# Tuning a minibinder against an Adineta ADP-ribosyltransferase

The target is NAD(P)(+)--arginine ADP-ribosyltransferase from Adineta.

Target sequence: MMRNRFLNSALSELEEVNQSPIYGYQHLPLLTLEESIEKLIPLVPGITDYVSAAKKQCNRSSSLLTNDESAAIYLYSMSISFFSCLNEALRAEKRHALKPWFFYLKLFITALEKLPSIRKTVWRGIPIDISSNFTDGDVHIWWSVNSCSMNPNIIQPFLGERGTLFIIETINGKDIAMFSAFPVEQEIVLMPGTRLRVKSSSFNHIDRLFVIPLEETDPQK

Starting minibinder sequence: PSFEEEIAEMSIRDLLILQILLLSLFQAAKRKGDERRYEKYKRQLEAIVEYGREQGIFDDEEDEDRRFIKQHLQTFAREAGDERAMEILA

Structure prediction before any mutation:
């Protein structure tokens, strides 16, 4: 669970502590991936080796992203503690916990913004029943980076017999499969600050598996 | 209310979502050898096939959601070896 980014953050989005929106990275220059993680070296053990691996393994053939942008997405997708550390910082109550991440966030978010926005049904889950936290019509703001899949078979096995399955209609989902360490996962990323409205539905469970339909709202409309 | 009554009240979009999830659960039950759940999900998917036939859902290939329902149910029918469902979905 802790190492599965399709389940990472889902539990933490329910915590009482308000997650701070990200601020202050927008004006920063784009750096190399290596430069962008310099302040993270004391915070994320082994990060320089992970960055080296990401730079060697990332998709360098796409004209859409620079090599550093492609490597930033690859690093996020690796099966290591990096994404959980990032998402913990994004949830931190105090802004100073996020500041060491600002150069990486500038690079990573810039990369994601270059990808086409997709309108798709995507799936995400949590292996416990949290259906009571979601009331029809409510709007939730998810401040972490949230990994979803277009393929429910990627998510369903991790939920066991008791879990909550989110079915999300995206507006600004970002398909990272071409840049991920695991392209088979058909991963769609929801960017920090994604607004999700709970939809009414004709059904809310199958056996002990709870189903929560969500739709992304468009803040520009 | 029965499963058949529940699906009759659904929008096409909700029906699509339901049968995608049921197909995933059916496939998982088949892989695990969970006979009770396999038979339950199989019967529910068969009910959706019959409902779609009765309502003319499979005849409207211009609607993307109806097309996807048909495609996913065709996958179910093949994996279940359900010859009636395959005939309905032809």
């Amino acid at each position: 669970m802790m190492r599965n980014r399709f389940l990472n953050s889902a539990l933490s989005e329910l915590e009482e502590v308000n997650q701070s929106p990200i601020y202050g990275y927008q004006h920063l220059p784009l750096l190399t991936l290596e430069e962008s993680i310099e302040k993270l070296i004391p915070l994320v053990p082994g990060i320089t080796d992970y960055v080296s691996a990401a730079k060697k393994q990332c998709n360098r053939s796409s004209s859409l992203l620079t090599n550093d942008e492609s490597a930033a997405i690859y690093l996020y997708s690796m099966s290591i503690s990096f994404f959980s550390c990032l998402n913990e910082a994004l949830r931190a109550e105090k802004r100073h916990a996020l500041k060491p991440w600002f150069f990486y966030l500038k690079l990573f978010i810039t990369a994601l913004e270059k990808l086409p926005s997709i309108r798709k049904t995507v799936w995400r889950g949590i292996p416990i029943d949290i259906s009571s936290n979601f009331t029809d019509g409510d709007v939730h703001i998810w401040w972490s980076v949230n990994s979803c899949s277009m393929n429910p078979n990627i998510i369903q096995p991790f939920l066991g017999e008791r879990g909550t399955l989110f079915i999300i209609e995206t507006i600004n989902g970002k398909d990272i499969a071409m840049f991920s360490a695991f392209p088979v996962e058909q991963e769609i990323v929801l960017m920090p600050g994604t607004r999700l409205r709970v939809k009414s539905s004709s059904f809310n469970h199958i056996d002990r598996l709870f189903v929560i339909p969500l739709e992304e709202t468009d803040p520009q409309k | 209310p029965s499963f058949e009554e529940e699906i009759a009240e659904m929008s096409i979009r909700d029906l699509l979502i339901l049968q995608i999830l049921l197909l995933s659960l059916f496939q998982a039950a088949k892989r695990k050898g969970d006979e009770r759940r396999y038979e339950k999900y199989k019967r529910q998917l068969e009910a959706i096939v019959e409902y779609g036939r009765e309502q003319g859902i499979f005849d409207d290939e211009e609607d993307e959601d109806r097309r996807f329902i048909k495609q996913h149910l065709q996958t179910f029918a093949r994996e279940a070896g359900d010859e009636r469902a395959m005939e309905i979905l032809a």

Every structure and binding outcome here is predicted by computation rather than measured.

## 1. What does D14→Q + R37→Y do to the binder?

Predicted affinity falls sharply. In the starting design, our first reference, D14 hydrogen-bonds to target S202 and R37 forms a salt bridge with target E161. Both charges disappear, and the variant has no reliable pose to show which loss matters.

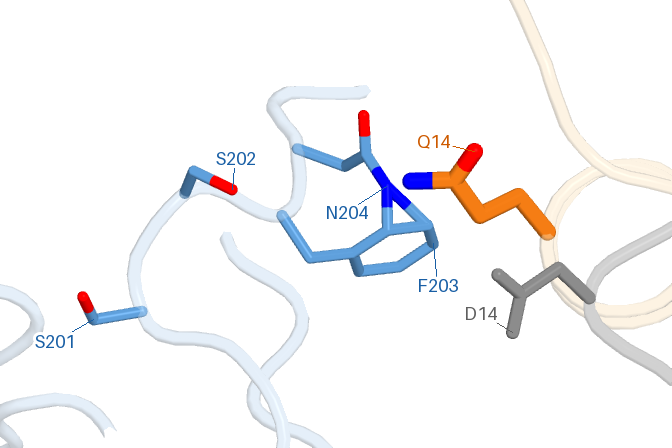
D14→Q near target S202 and F203, with the old side chain gray, the new one orange and target residues blue. The close-ups each come from a single predicted structure, whose polar contacts are dashed; some don't hold up in repeat predictions, and the text doesn't count them.

## 2. How does R13→G + L21→F fare?

The pair is computed to be unfavorable. On binder helix 2, R13 pairs with target E169, while L21 rests against target L165 and I206. Phenylalanine may fit that hydrophobic patch poorly, but the variant's placement is too uncertain to tell.

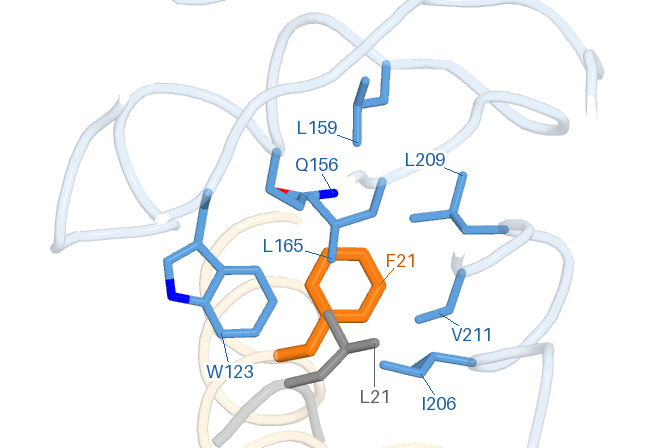
L21→F among target L165, I206 and L209.

## 3. What happens with D14→Y + Y41→F?

This is predicted to be very damaging, and no convincing complex emerges. The binder gives up the aspartate that bonds to target S202, along with the hydroxyl of Y41, which bonds to target D207. Either polar contact could matter.

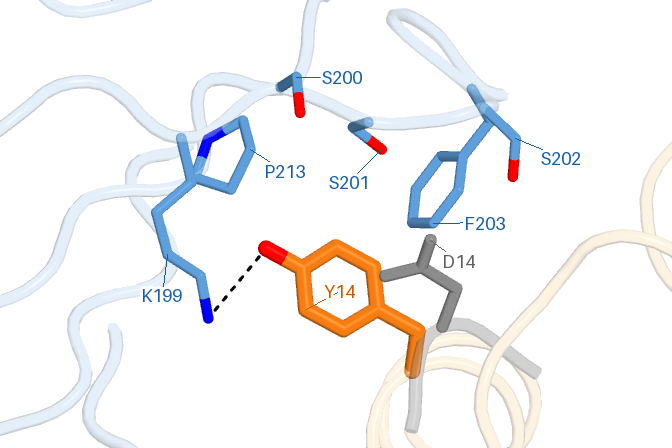
D14→Y beside target S201, S202 and F203.

## 4. Does R84→Y + A90→Q make a difference?

Predicted affinity stays about level, and the reference stands. Neither binder position has a lasting target contact before or after, which probably explains the result.

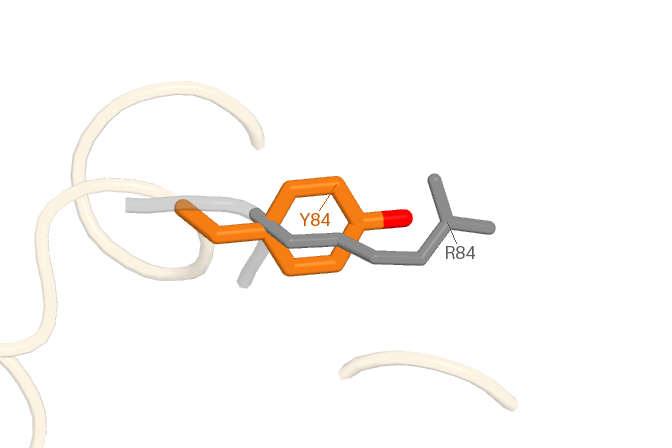
R84→Y, with no target residue close enough to draw.

## 5. What about R13→A + K40→L?

The combination is computed to be strongly unfavorable. It removes two salt bridges, R13 to target E169 and K40 to target D207, and leaves no dependable pose. Poorer charge matching is a plausible cause, though the bridges need not matter equally.

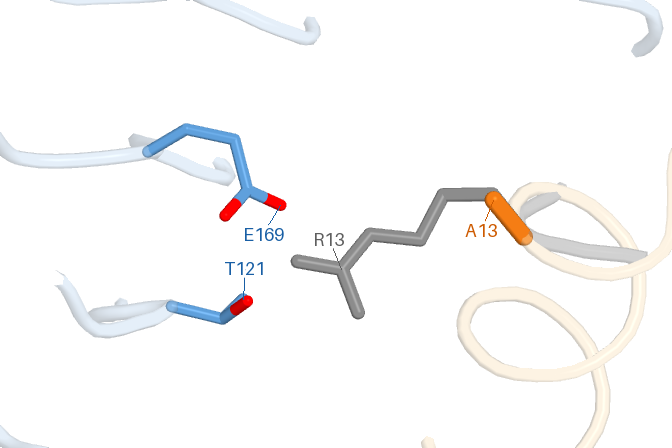
R13→A laid onto the reference pose, near target T121 and E169.

## 6. How does the binder respond to L25→M + A28→G?

The mutations are predicted to be tolerated but bring no clear gain, so they are not kept. Methionine preserves leucine's contacts with target Q156 and I206 and also reaches L209. Glycine gives up only a glancing contact with Q156.

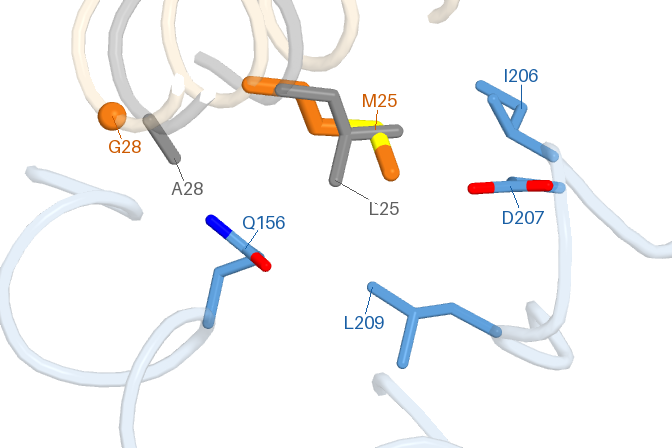
L25→M + A28→G near target Q156, I206 and L209.

## 7. What comes of R13→P + Q19→V?

The pair is predicted to be harmless, and the reference is unchanged. Proline loses the salt bridge to target E169, while position 19 has no stable target contact either way. That bridge seems dispensable in the starting pose.

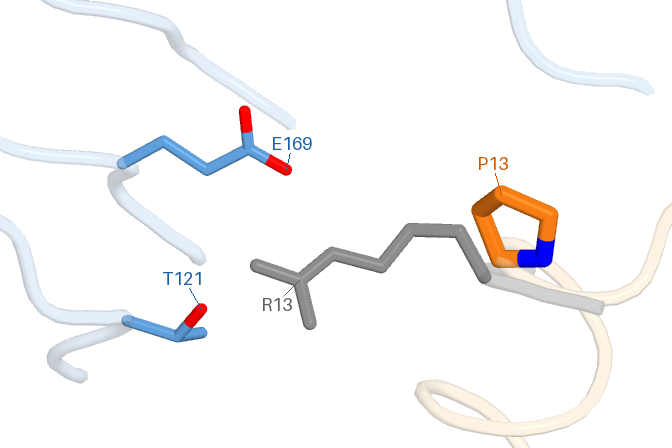
R13→P beside target T121 and E169.

## 8. Where does S11→H + L25→N lead?

Predicted affinity rises sharply, and this variant becomes the reference. H11 loses serine's faint contact with target S202, and N25 meets target L209 where leucine met Q156 and I206.

The binder also shifts. Its M10 leaves target S202 and F203, and D14 loses its bond to the S202 backbone. In exchange, R13 settles against target T121 and W123, and L16 against W123. A smaller residue at 25 may permit this seating on the broad tryptophan ring, although the two mutations are not tested separately.

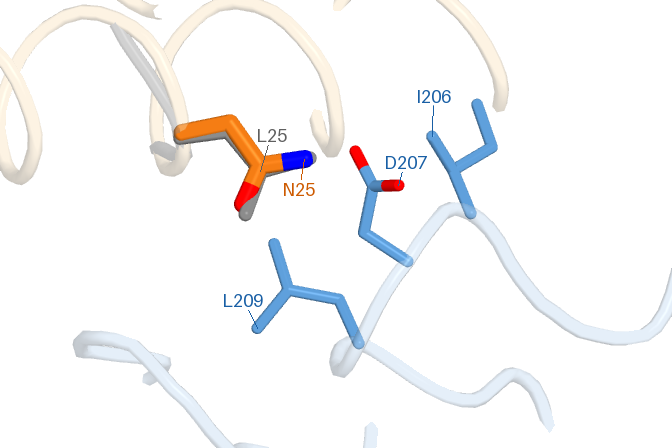
L25→N near target I206, D207 and L209, with the old binder laid onto the new pose.

## 9. What does N25→M + Q27→H change?

Predicted affinity falls steeply. M25 adds contact with target I206, but H27 loses glutamine's hydrogen bond to target Q156. Binder R13 and L16 leave target W123, while starting contacts such as D14 with target S202 return. The longer side chain at 25 may favor the earlier arrangement.

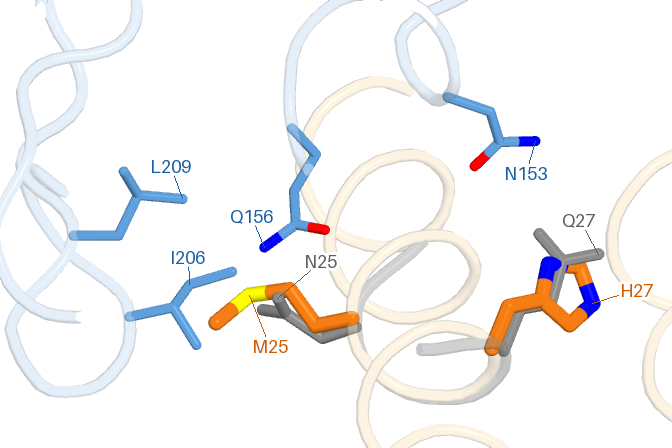
N25→M + Q27→H near target Q156, I206 and L209, with the old binder laid onto the new pose.

## 10. How does I20→K + R37→M compare?

It is predicted to be very harmful, with no trustworthy pose. Binder I20 lies against target W123, P152 and Q156, whereas R37 only grazes target D207. Placing a charge in I20's largely nonpolar surroundings is the likelier problem.

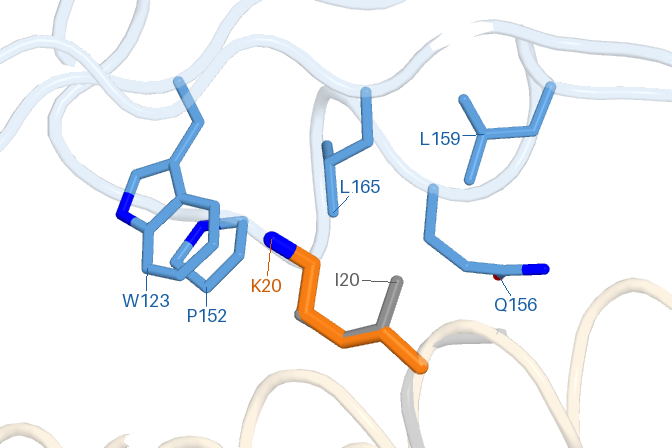
I20→K laid onto the reference pose, among target W123, P152 and Q156.

## 11. What follows from R13→T + Q71→N?

The result is computed to be highly unfavorable, and the binder cannot be placed reliably. In the reference, R13 hydrogen-bonds to target T121, lies against W123 and pairs with E169, while Q71 bonds to target N153. The shorter replacements may not reach these partners.

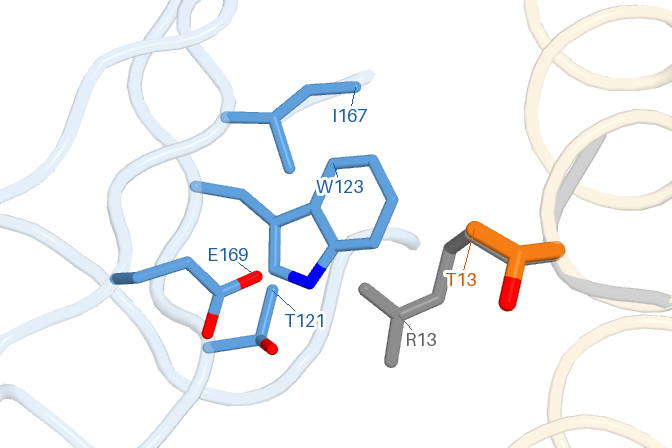
R13→T laid onto the reference pose, near target T121, W123 and E169.

## 12. What is the effect of F68→N + H72→L?

These helix 4 mutations are predicted to be advantageous, and both join the reference. N68 keeps contact with target P152 but drops N151. L72 stays against target N153 and Q156, without histidine's hydrogen bond to N153 or its P152 contact. Elsewhere, binder I20 gains target L165, and E64 loses a salt bridge to target K120. With so much lost, the contacts do not readily explain the gain.

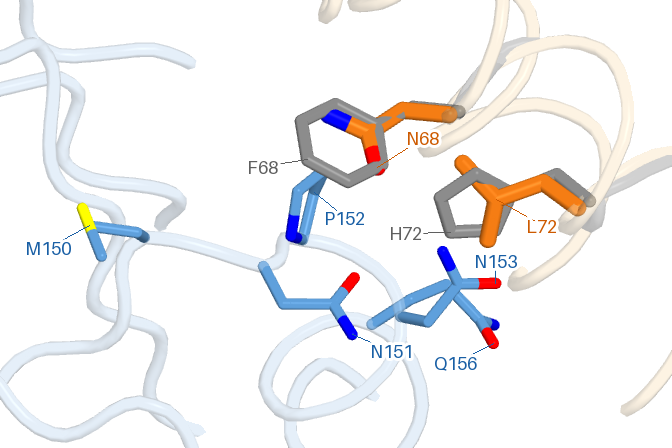
F68→N + H72→L beside target N151, P152, N153 and Q156.

## 13. How does N25→M + N68→H turn out?

Predicted affinity falls a long way. M25 trades target L209 for Q156 and I206, and H68 loses target P152. The pose shifts, taking binder R13 and L16 off target W123 and returning M10 to target S202 and F203. The resemblance to variant 9 casts suspicion on methionine.

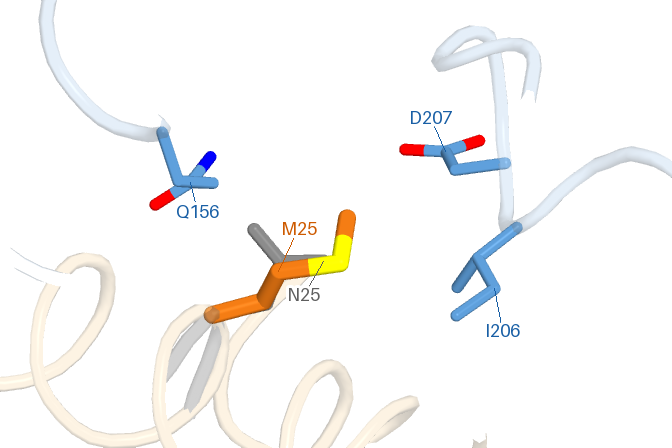
N25→M near target Q156 and I206, with the old binder laid onto the new pose.

## 14. What does N25→L + D82→F bring?

It is predicted to be severely damaging. Position 82 stays off the interface, which points to leucine. L25 adds target Q156 and I206 to its contacts, but binder I20 and S24 lose interactions with Q156, and L21 leaves target H205. Bulk at 25 seems to cost its neighbors their fit.

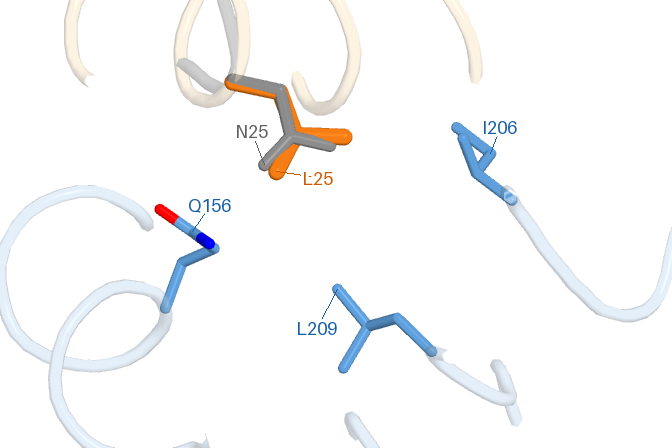
N25→L near target Q156, I206 and L209, with the old binder laid onto the new pose.

## 15. Does S24→A + N25→A alter the picture?

Two alanines are predicted to be tolerated, though they do not displace the reference. A24 exchanges serine's hydrogen bonds to target Q156 for nonpolar contact with L159 and L209, and A25 just brushes L209. This suggests that small size matters more at 25 than asparagine's amide does.

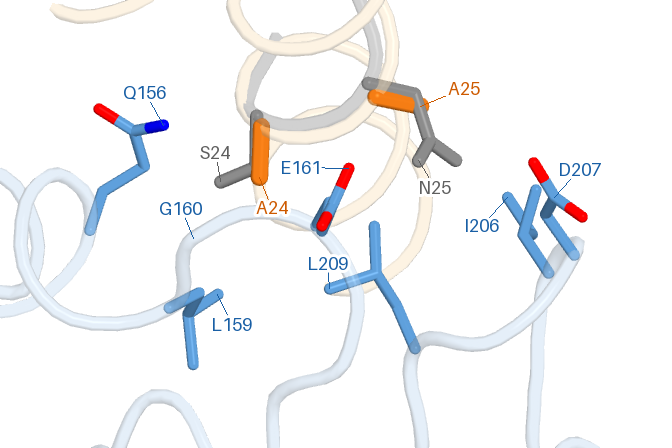
S24→A + N25→A among target Q156, L159 and L209.

## 16. What results from L16→R + L72→Q?

The pair is computed to be deeply unfavorable, leaving no credible pose. Binder L16 covers target W123, and L72 sits against target N153 and Q156. Charged or polar replacements may disrupt that packing at either site.

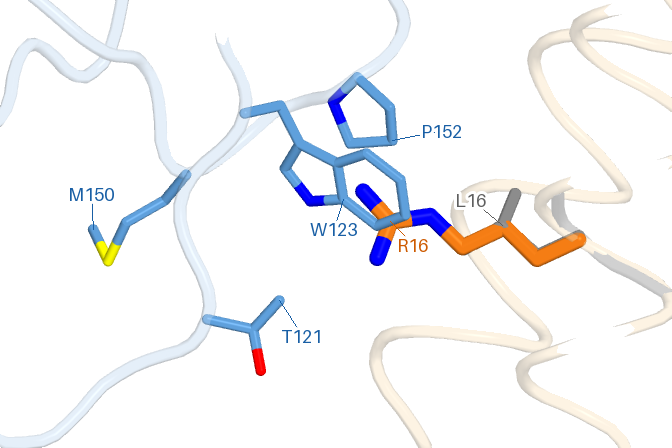
L16→R laid onto the reference pose, near target W123, M150 and P152.

## 17. How does N68→I + L72→N perform?

Predicted affinity falls sharply. I68 still meets target P152, but N72 only skims target N153 and Q156. Binder Q71 also loses its bond to N153, and I20 and L21 lose target L165 and H205, respectively. Together with variant 16, this hints that leucine suits position 72 better than an amide does.

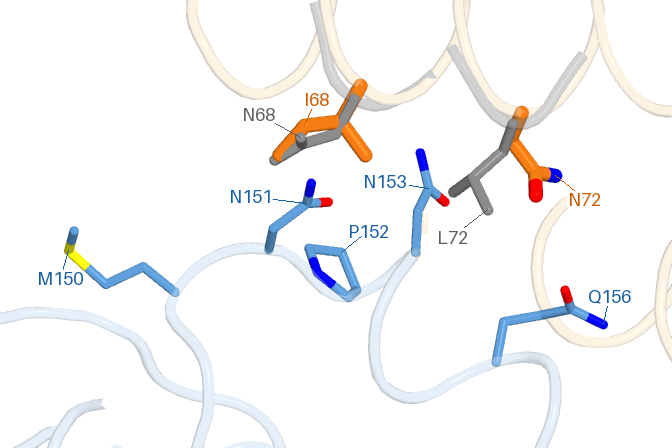
N68→I + L72→N beside target P152, N153 and Q156.

## What does this target want from a binder?

The best design is variant 12, carrying S11→H + L25→N + F68→N + H72→L. Its predicted affinity is far above that of the start, and its interface is modelled with confidence.

Final sequence: PSFEEEIAEMHIRDLLILQILLLSNFQAAKRKGDERRYEKYKRQLEAIVEYGREQGIFDDEEDEDRRNIKQLLQTFAREAGDERAMEILA

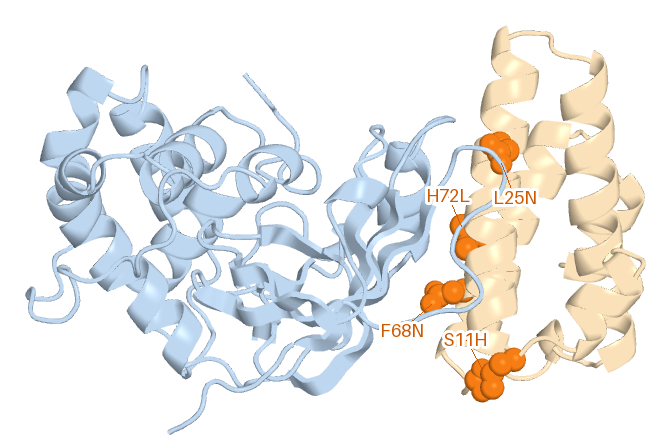
The whole final complex, with the target pale blue, the binder pale orange and side chains that differ from the start as orange spheres.

The predictions favor a hydrophobic face on binder helix 2, where L16, I17, L18, I20, L21 and L22 cover a target surface that includes W123, L165, F203, I206 and L209. Polar binder residues border it: R13 meets target T121 and E169, S24 and Q27 bond to target Q156, K32 pairs with target E161, and R37 and Y41 engage target D207. Several of these roles rest on the modelled structure alone.

Position 25 appears to need a compact side chain, either asparagine or, alongside A24, alanine. On helix 4, the favored set is N68, Q71 and L72, facing target P152, N153 and Q156.

Because mutations come in pairs, the warnings are inferences. In the final pose, the predictions argue against leucine or methionine at 25, positive charge at 16 or 20, an amide at 72, and shortening R13 and Q71 together.